# Fitting a nanobody to an archaeal winged helix-turn-helix domain

A surface that sets acidic side chains beside hydrophobic ones poses a chemical problem: a binder must cover the nonpolar groups without stranding the charges away from water. Our target, an ArnR1-like winged helix-turn-helix domain-containing protein from Archaea, offers such a site. The binder is a 124-residue nanobody.

Target sequence: MSEPSFSVDASVLIGEGGVKLLIALRMGATTIEEVARLSGLNERVARAKFNTLQELGLVKEKEGRITLSSKGKTILEEVILECLRT

Starting nanobody: QVQLQESGGGLVQAGGSLRLSCAASGRTIEFYNVGWFRQAPGKEREFVAAISGLTGNTYDADSVKGRFAISRDNAKNTVYLQMNSLKPEDTAVYYCAAVLFFNNPTRDEKYRYWGQGTQVTVSS

Folding the sequences together gives this model.
């Protein structure tokens, strides 16, 4: 019996590293270099995760600056609340 | 907190159909994976179907593929499981469950919130 295929879902590829990237943007980072430094990711990984988050509509890039989208702000609040629950 | 309430279970003859609903409250389920799991007496709980929180991708167990369809209505904060061509082997308690979007939607050990379950009984 084959198990369900899951390796393609972009939302899972975000992982905790992607959450740390969102947090860095919330803290005011505006470049991939700043995000990588704040999240503990190397720049190549940070760019890959940013691209996935952008595809999902959670982040945006305008005139060389990267930021959270409105949807990104909302979902980050939900994630933070889940992490604080005991 | 996310609270989940299943409904739509019942007794149905083989070949029949049922639609299960999983109504969520407390928070929007848009960012959650929502899955259906089932457990028959004396058996391990097994995965049935799931819908991913952000992507909307759906996943089905091989045993229900082509017969069951999962869907989500974000406006009603509700997930549905349409069950067609039901067989006696589908008899079980069906549980709705939810977990944040970045978890594997097919693994029951990843799910944080669970409903109380709804009984589905398929008679021959």
């Amino acid at each position: 019996m084959s198990e369900p295929s899951f390796s393609v879902d972009a939302s899972v590829l975000i992982g905790e590293g992607g959450v740390k990237l969102l947090i860095a943007l919330r803290m005011g980072a505006t470049t991939i270099e700043e995000v990588a430094r704040l999240s503990g990711l190397n720049e190549r990984v940070a760019r890959a995760k940013f691209n996935t988050l952008q595809e999902l509509g959670l982040v945006k890039e305008k005139e060389g600056r990267i930021t959270l989208s409105s949807k990104g702000k909302t979902i980050l609040e939900e994630v933070i609340l889940e992490c604080l629950r005991t | 907190q996310v609270q989940l309430q299943e409904s739509g279970g019942g007794l149905v003859q083989a070949g029949g159909s049922l639609r299960l609903s999983c109504a969520a409250s407390g928070r929007t389920i848009e960012f959650y994976n929502v899955g259906w799991f089932r457990q028959a007496p004396g058996k391990e709980r097994e995965f049935v179907a799931a819908i991913s929180g952000l992507t909307g991708n759906t996943y089905d167990a091989d045993s229900v593929k082509g017969r069951f369809a999962i869907s989500r209505d974000n406006a009603k904060n509700t997930v549905y499981l349409q069950m067609n061509s039901l067989k006696p082997e589908d008899t079980a308690v069906y549980y709705c469950a939810a977990v944040l979007f970045f978890n594997n939607p097919t693994r029951d050990e990843k799910y944080r919130y669970w409903g109380q379950g709804t009984q589905v009984t398929v008679s021959s």

Every structure and binding outcome here is a computational prediction, not a measurement. Numbering is sequential along each chain and follows no antibody scheme. Each round alters the current lead, the best nanobody so far, and residues belong to the nanobody unless labelled as the target's.

## Round 1

This round combines I29→L, F101→I and N104→L. I29 in CDR1 has no steady contact. In CDR3, F101 rests against target S11 and I75, and N104 against target F6.

If these substitutions are made, the nanobody is predicted to bind worse. No reliable complex emerges, so the contacts cannot show which is responsible.

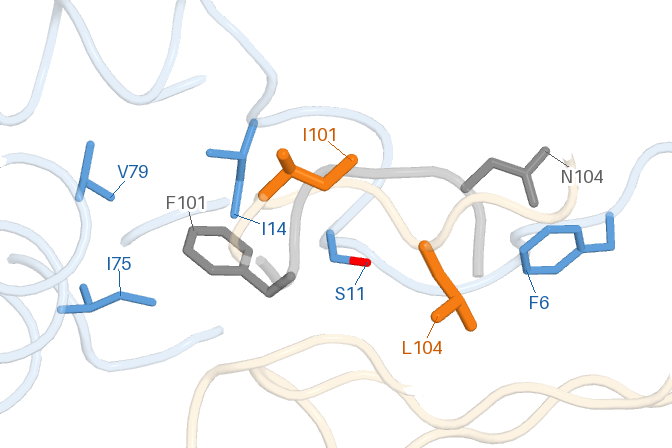
F101→I and N104→L near target F6, S11 and I75, with old side chains gray, new ones orange and target residues blue. Throughout, dashed lines are the polar contacts of just the one model drawn; the text goes by what most predictions agree on, which may be fewer bonds.

## Round 2

Next come S52→G, P105→V and Y113→R. S52 in CDR2 hydrogen-bonds to target D9 and S11. In CDR3, P105 touches target F6, and Y113 hydrogen-bonds to target E82.

Once these are introduced, the nanobody becomes a weaker binder in the prediction. Its placement is uncertain, though the lost hydroxyls or proline rigidity could matter.

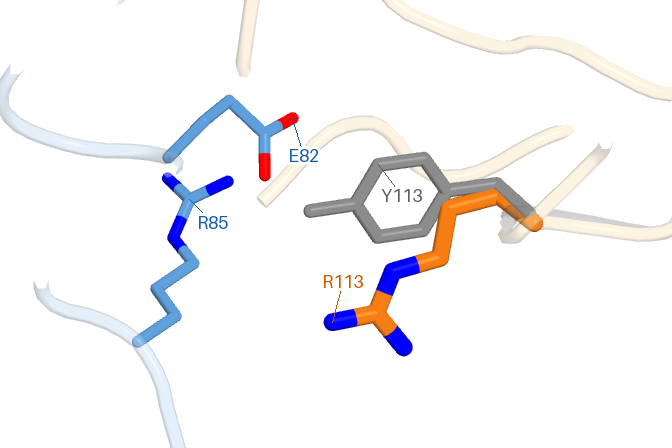
Y113→R near target E82 and R85, with the variant laid onto the earlier pose.

## Round 3

L54→W enlarges a CDR2 residue lying against target S11 and I75.

The variant's predicted affinity comes out far behind the current lead's. No dependable pose is found; the indole may be too bulky here.

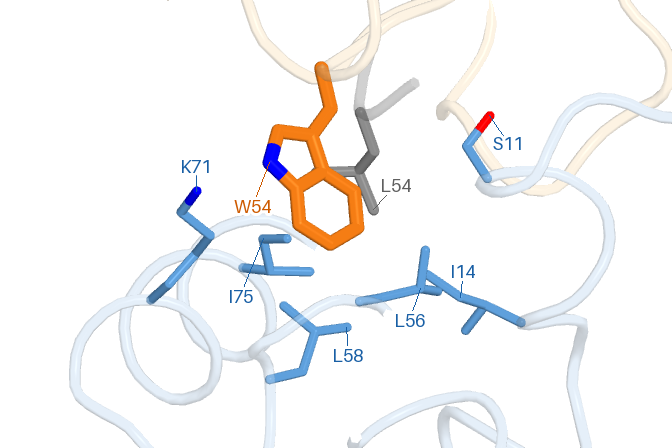
L54→W near target S11, L56 and I75.

## Round 4

Y59→R replaces a CDR2 tyrosine that contacts target F6 and hydrogen-bonds to target D9.

Compared with the current lead, the variant shows a predicted loss of affinity, and its binding mode is unresolved. Arginine could pair with aspartate, but probably substitutes poorly for a ring against phenylalanine.

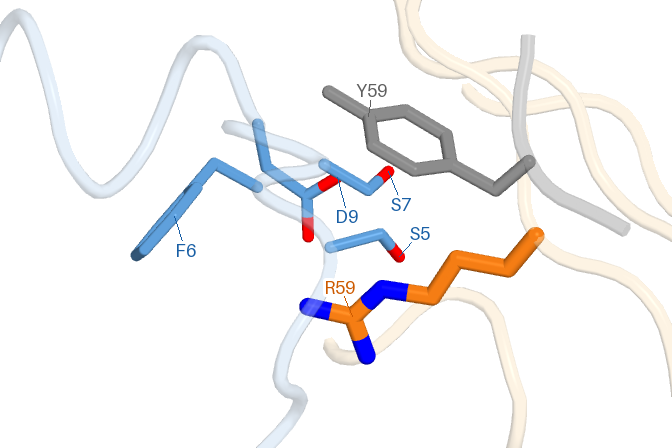
Y59→R near target F6, S7 and D9.

## Round 5

F31→L alters a CDR1 residue that lies across the target helix at T74, I75 and E78.

The modelled complex holds less tightly than the current lead's and has no well-defined geometry. Leucine may cover too little of the helix.

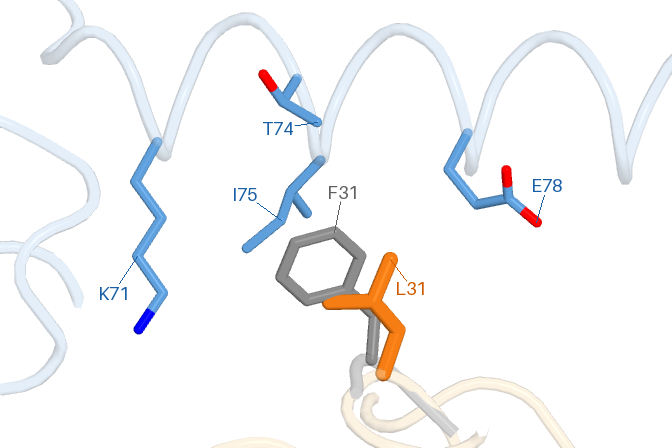
F31→L near target T74, I75 and E78.

## Round 6

L54→K puts a charge in place of the leucine touching target S11 and I75.

If it is made, the nanobody is expected to bind far worse. The pose is uncertain, but partly burying a charge beside isoleucine would plausibly be costly.

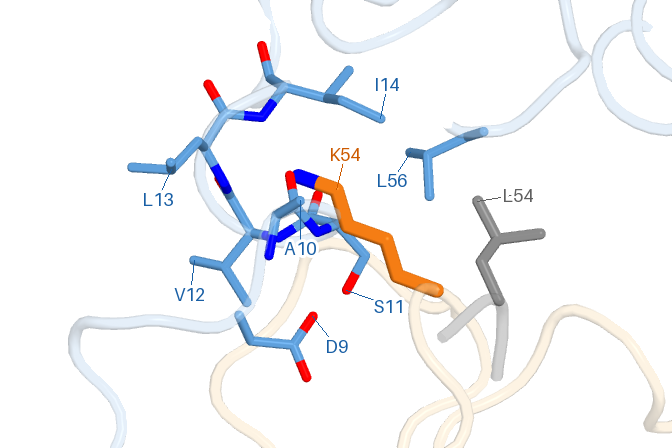
L54→K near target D9, S11 and L56, with the variant laid onto the earlier pose.

## Round 7

S52→R, L54→T and Y113→Q change the residues meeting target D9 and S11, target S11 and I75, and target E82, respectively.

Once they are introduced, the nanobody becomes a far weaker predicted binder. Without a trustworthy structure, crowding by arginine and lost nonpolar surface remain guesses.

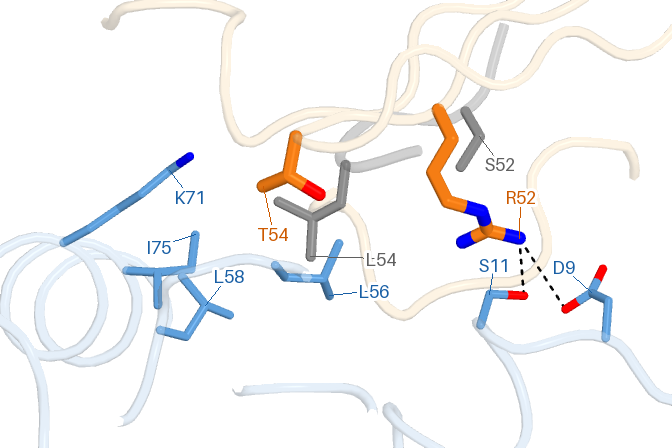
L54→T and S52→R near target D9, S11 and I75.

## Round 8

This round joins R27→F, F101→E and N103→R. R27 in CDR1 forms a salt bridge with target E78, F101 meets target S11 and I75, and N103 in CDR3 grazes target V12.

The variant's computed affinity falls behind the current lead's, with no clear pose. Removing a salt bridge and placing a carboxylate among nonpolar groups could each contribute.

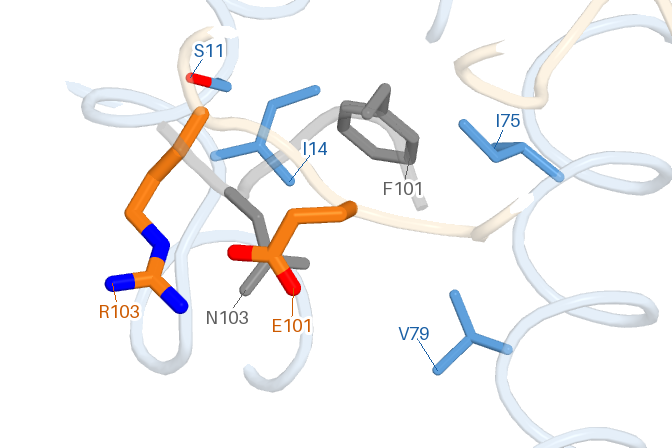
F101→E and N103→R near target S11, I14, I75 and V79.

## Round 9

L54→V, F101→I and Y113→V shrink two side chains touching target S11 and I75 and one bonded to target E82.

Compared with the current lead, this nanobody shows a predicted drop in affinity. It cannot be placed reliably; perhaps the smaller residues leave gaps.

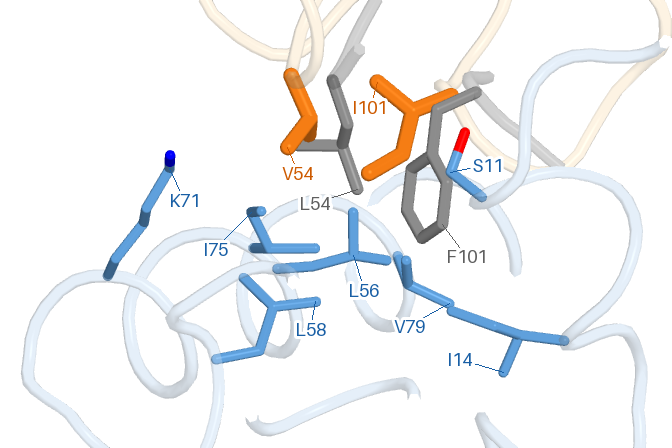
F101→I and L54→V near target S11, I14 and I75.

## Round 10

F101→W enlarges the CDR3 ring lying on target S11 and I75, at a position whose backbone also hydrogen-bonds to that serine.

The predicted complex binds more tightly, and this variant becomes the current lead. W101 reaches target I14, V19, L22, I75 and V79, so the indole probably fills a hydrophobic pocket more completely. The backbone bond to target S11 passes to N103, F102 gains target E16, and N104 gains target V12, while CDR2 gives up some contact.

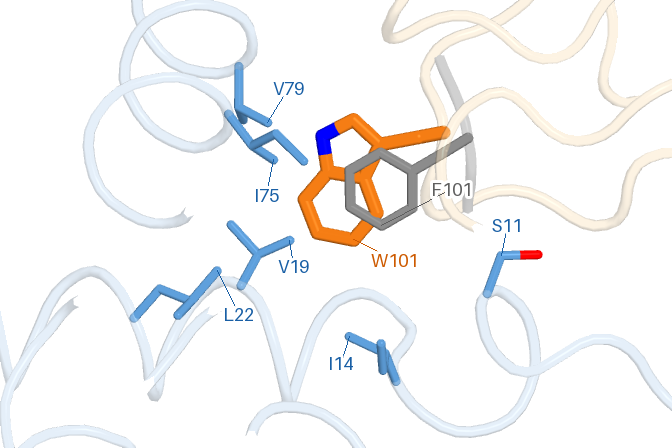
F101→W among target I14, V19, L22, I75 and V79.

## Round 11

N103→K changes the residue whose backbone now bonds to target S11.

If it is made, the nanobody is predicted to bind about equally well, so the current lead stays. K103 forms a salt bridge with target E16, but this may only offset the lost backbone bond and the cost of shedding water.

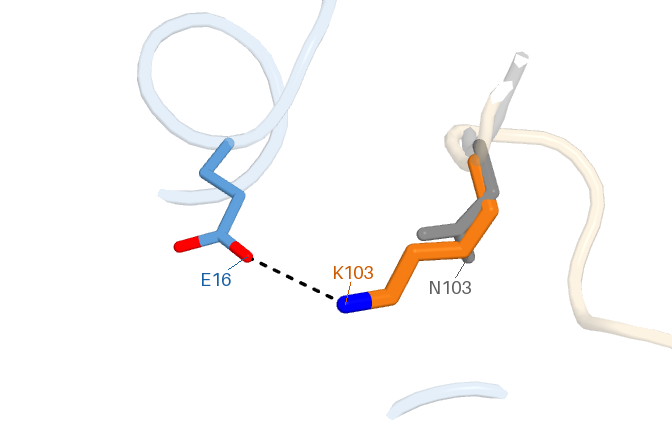
N103→K near target E16.

## Round 12

Here the substitutions are N57→S, V99→G and P105→G. N57 in CDR2 brushes target D9. In CDR3, V99 has no steady contact, and P105 now rests on target D9.

Once they are introduced, predicted binding becomes far weaker, and no convincing pose remains. The glycines may make CDR3 too flexible, although their effect is not isolated.

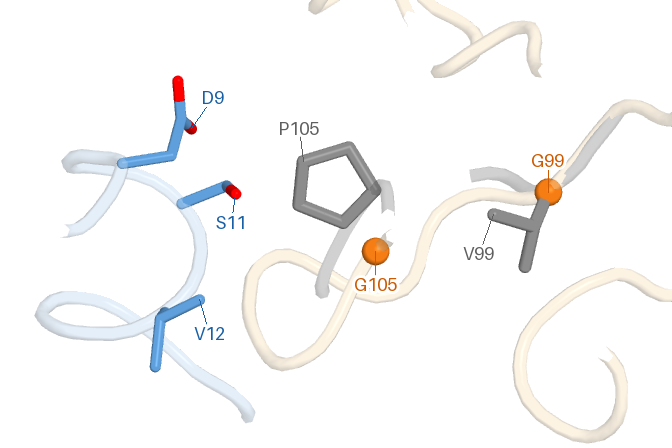
P105→G and V99→G near target D9, S11 and V12, with the variant laid onto the earlier pose.

## Round 13

G26→R accompanies N103→T and N104→L. G26 in CDR1 skims target R85, the N103 backbone bonds to target S11, and N104 touches target V12.

The variant's expected affinity trails the current lead's by a wide margin. Its pose is undetermined; repulsion from target R85 and a distorted CDR3 are both possible.

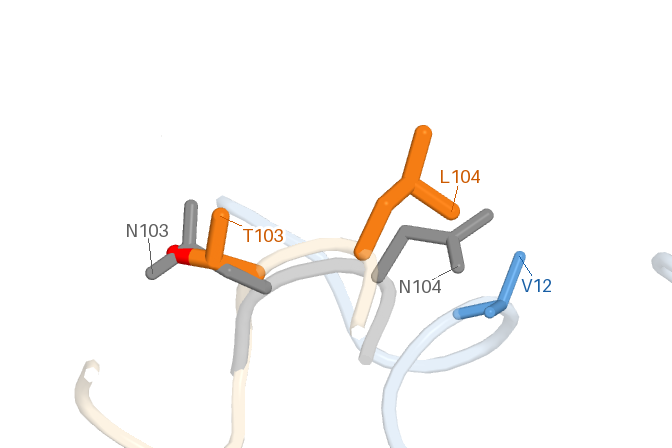
N104→L and N103→T near target V12.

## Round 14

Y32→R, N57→R and N103→K add positive charge to each CDR. Y32 hydrogen-bonds to target E82, N57 brushes target D9, and the N103 backbone bonds to target S11.

Compared with the current lead, the variant shows a predicted gain in affinity, and all three substitutions are carried forward. R32 forms salt bridges with target E78 and E82, and K103 with target E16. R57 lies against target D9 and hydrogen-bonds to the backbone of target S7, while Y113 loses its bond to target E82. Charge complementarity probably helps. Since N103→K alone changed little, the arginines are the likelier contributors, but their effects cannot be separated.

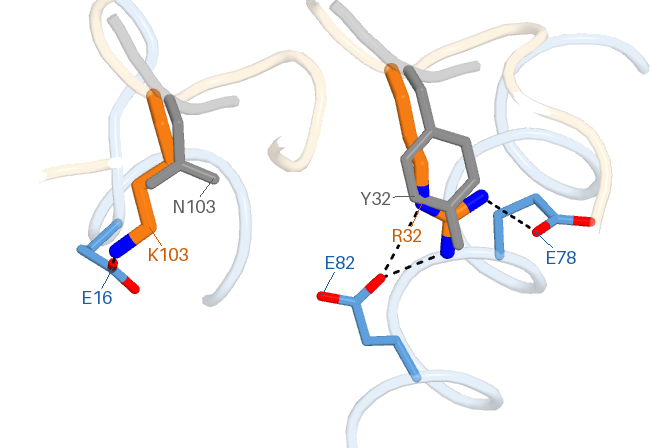
Y32→R and N103→K near target E16, E78 and E82.

## Round 15

T55→N replaces a CDR2 threonine that touches and hydrogen-bonds to target D9.

The modelled complex binds less tightly than the current lead's. N55 leaves the aspartate and only grazes target L56, while L54 slips off target I75. Asparagine seems to fit this part of the loop less well.

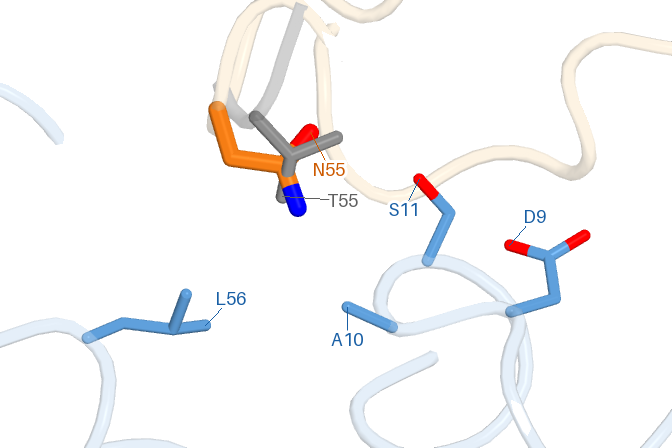
T55→N near target D9, S11 and L56.

## Round 16

F31→L is tried on the current lead, where the ring still covers target T74, I75 and E78.

If it is made, the nanobody is predicted to bind far worse, again without a settled pose. The repeated result suggests that this helix face prefers a broad, flat side chain.

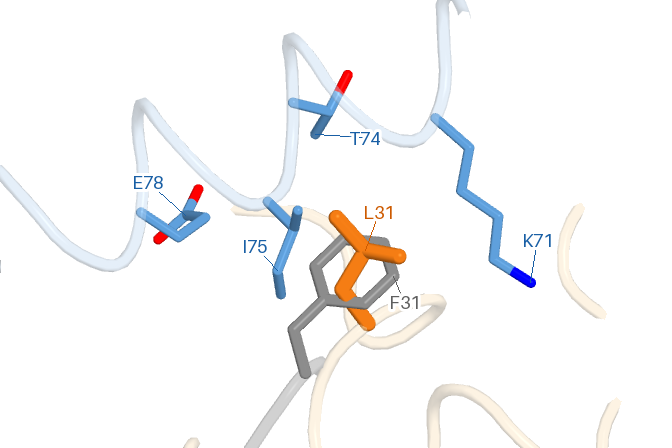
F31→L near target K71, T74, I75 and E78.

## Round 17

F31→Y joins G53→A and T106→V. F31 covers target T74, I75 and E78, G53 in CDR2 has no steady contact, and T106 in CDR3 touches target F6.

Once these are introduced, the nanobody becomes a far tighter predicted binder and takes the lead. Each new residue keeps its predecessor's partners, or lack of them, so direct contacts do not explain the gain. Elsewhere, W101 gains a hydrogen bond to the backbone of target I75, the K103 backbone bonds to target S11, and N104 regains target V12. L54 leaves target S11 and I75, and T55 loses its bond to target D9, which is evidently dispensable here. The loops may be better seated, but no single substitution can be credited.

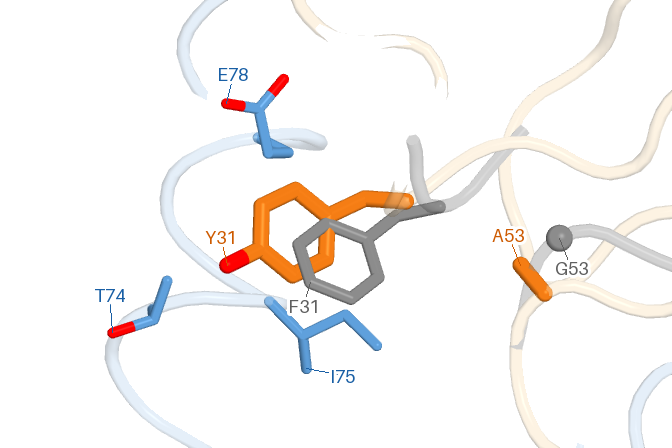
F31→Y and G53→A near target T74, I75 and E78.

## What the target wants

The best design carries F31→Y, Y32→R, G53→A, N57→R, F101→W, N103→K and T106→V. It has a confidently modelled interface and is predicted to bind far better than the starting nanobody.

Final nanobody: QVQLQESGGGLVQAGGSLRLSCAASGRTIEYRNVGWFRQAPGKEREFVAAISALTGRTYDADSVKGRFAISRDNAKNTVYLQMNSLKPEDTAVYYCAAVLWFKNPVRDEKYRYWGQGTQVTVSS

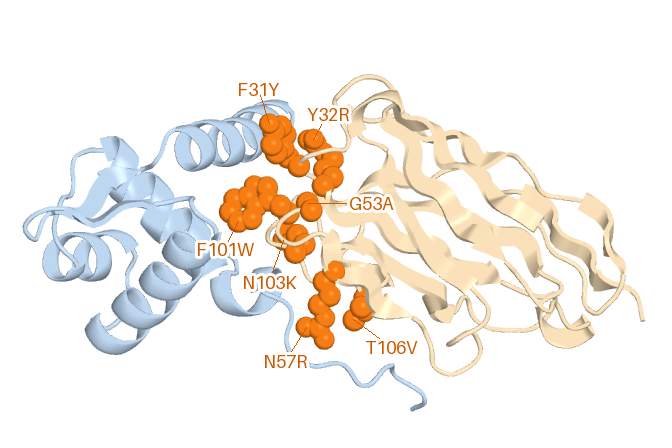
The whole final complex, with the target pale blue, the nanobody pale orange and side chains that differ from the start as orange spheres.

The predictions favor a hydrophobic center with charged partners around it. Tryptophan at 101, the only substitution to help on its own, fills the pocket at target I14, V19, L22, I75 and V79, flanked by L100 and F102. Position 31 suits an aromatic ring against the target helix. Y59, V106 and framework F47 surround target F6, while leucine at 54, finally against target A10 and L56, fares better than tryptophan or lysine.

Among the polar contacts, R27, R32 and R112 complement target E78 and E82, and R57 bonds to target S7. K103 pairs with target E16, although it brings no clear gain alone.

The predictions disfavor leucine at 31, asparagine at 55 and arginine at 59, and, less certainly, smaller or acidic residues at 101 and glycines in CDR3. They favor positive charge where it can reach the target's glutamates without displacing hydrophobic packing.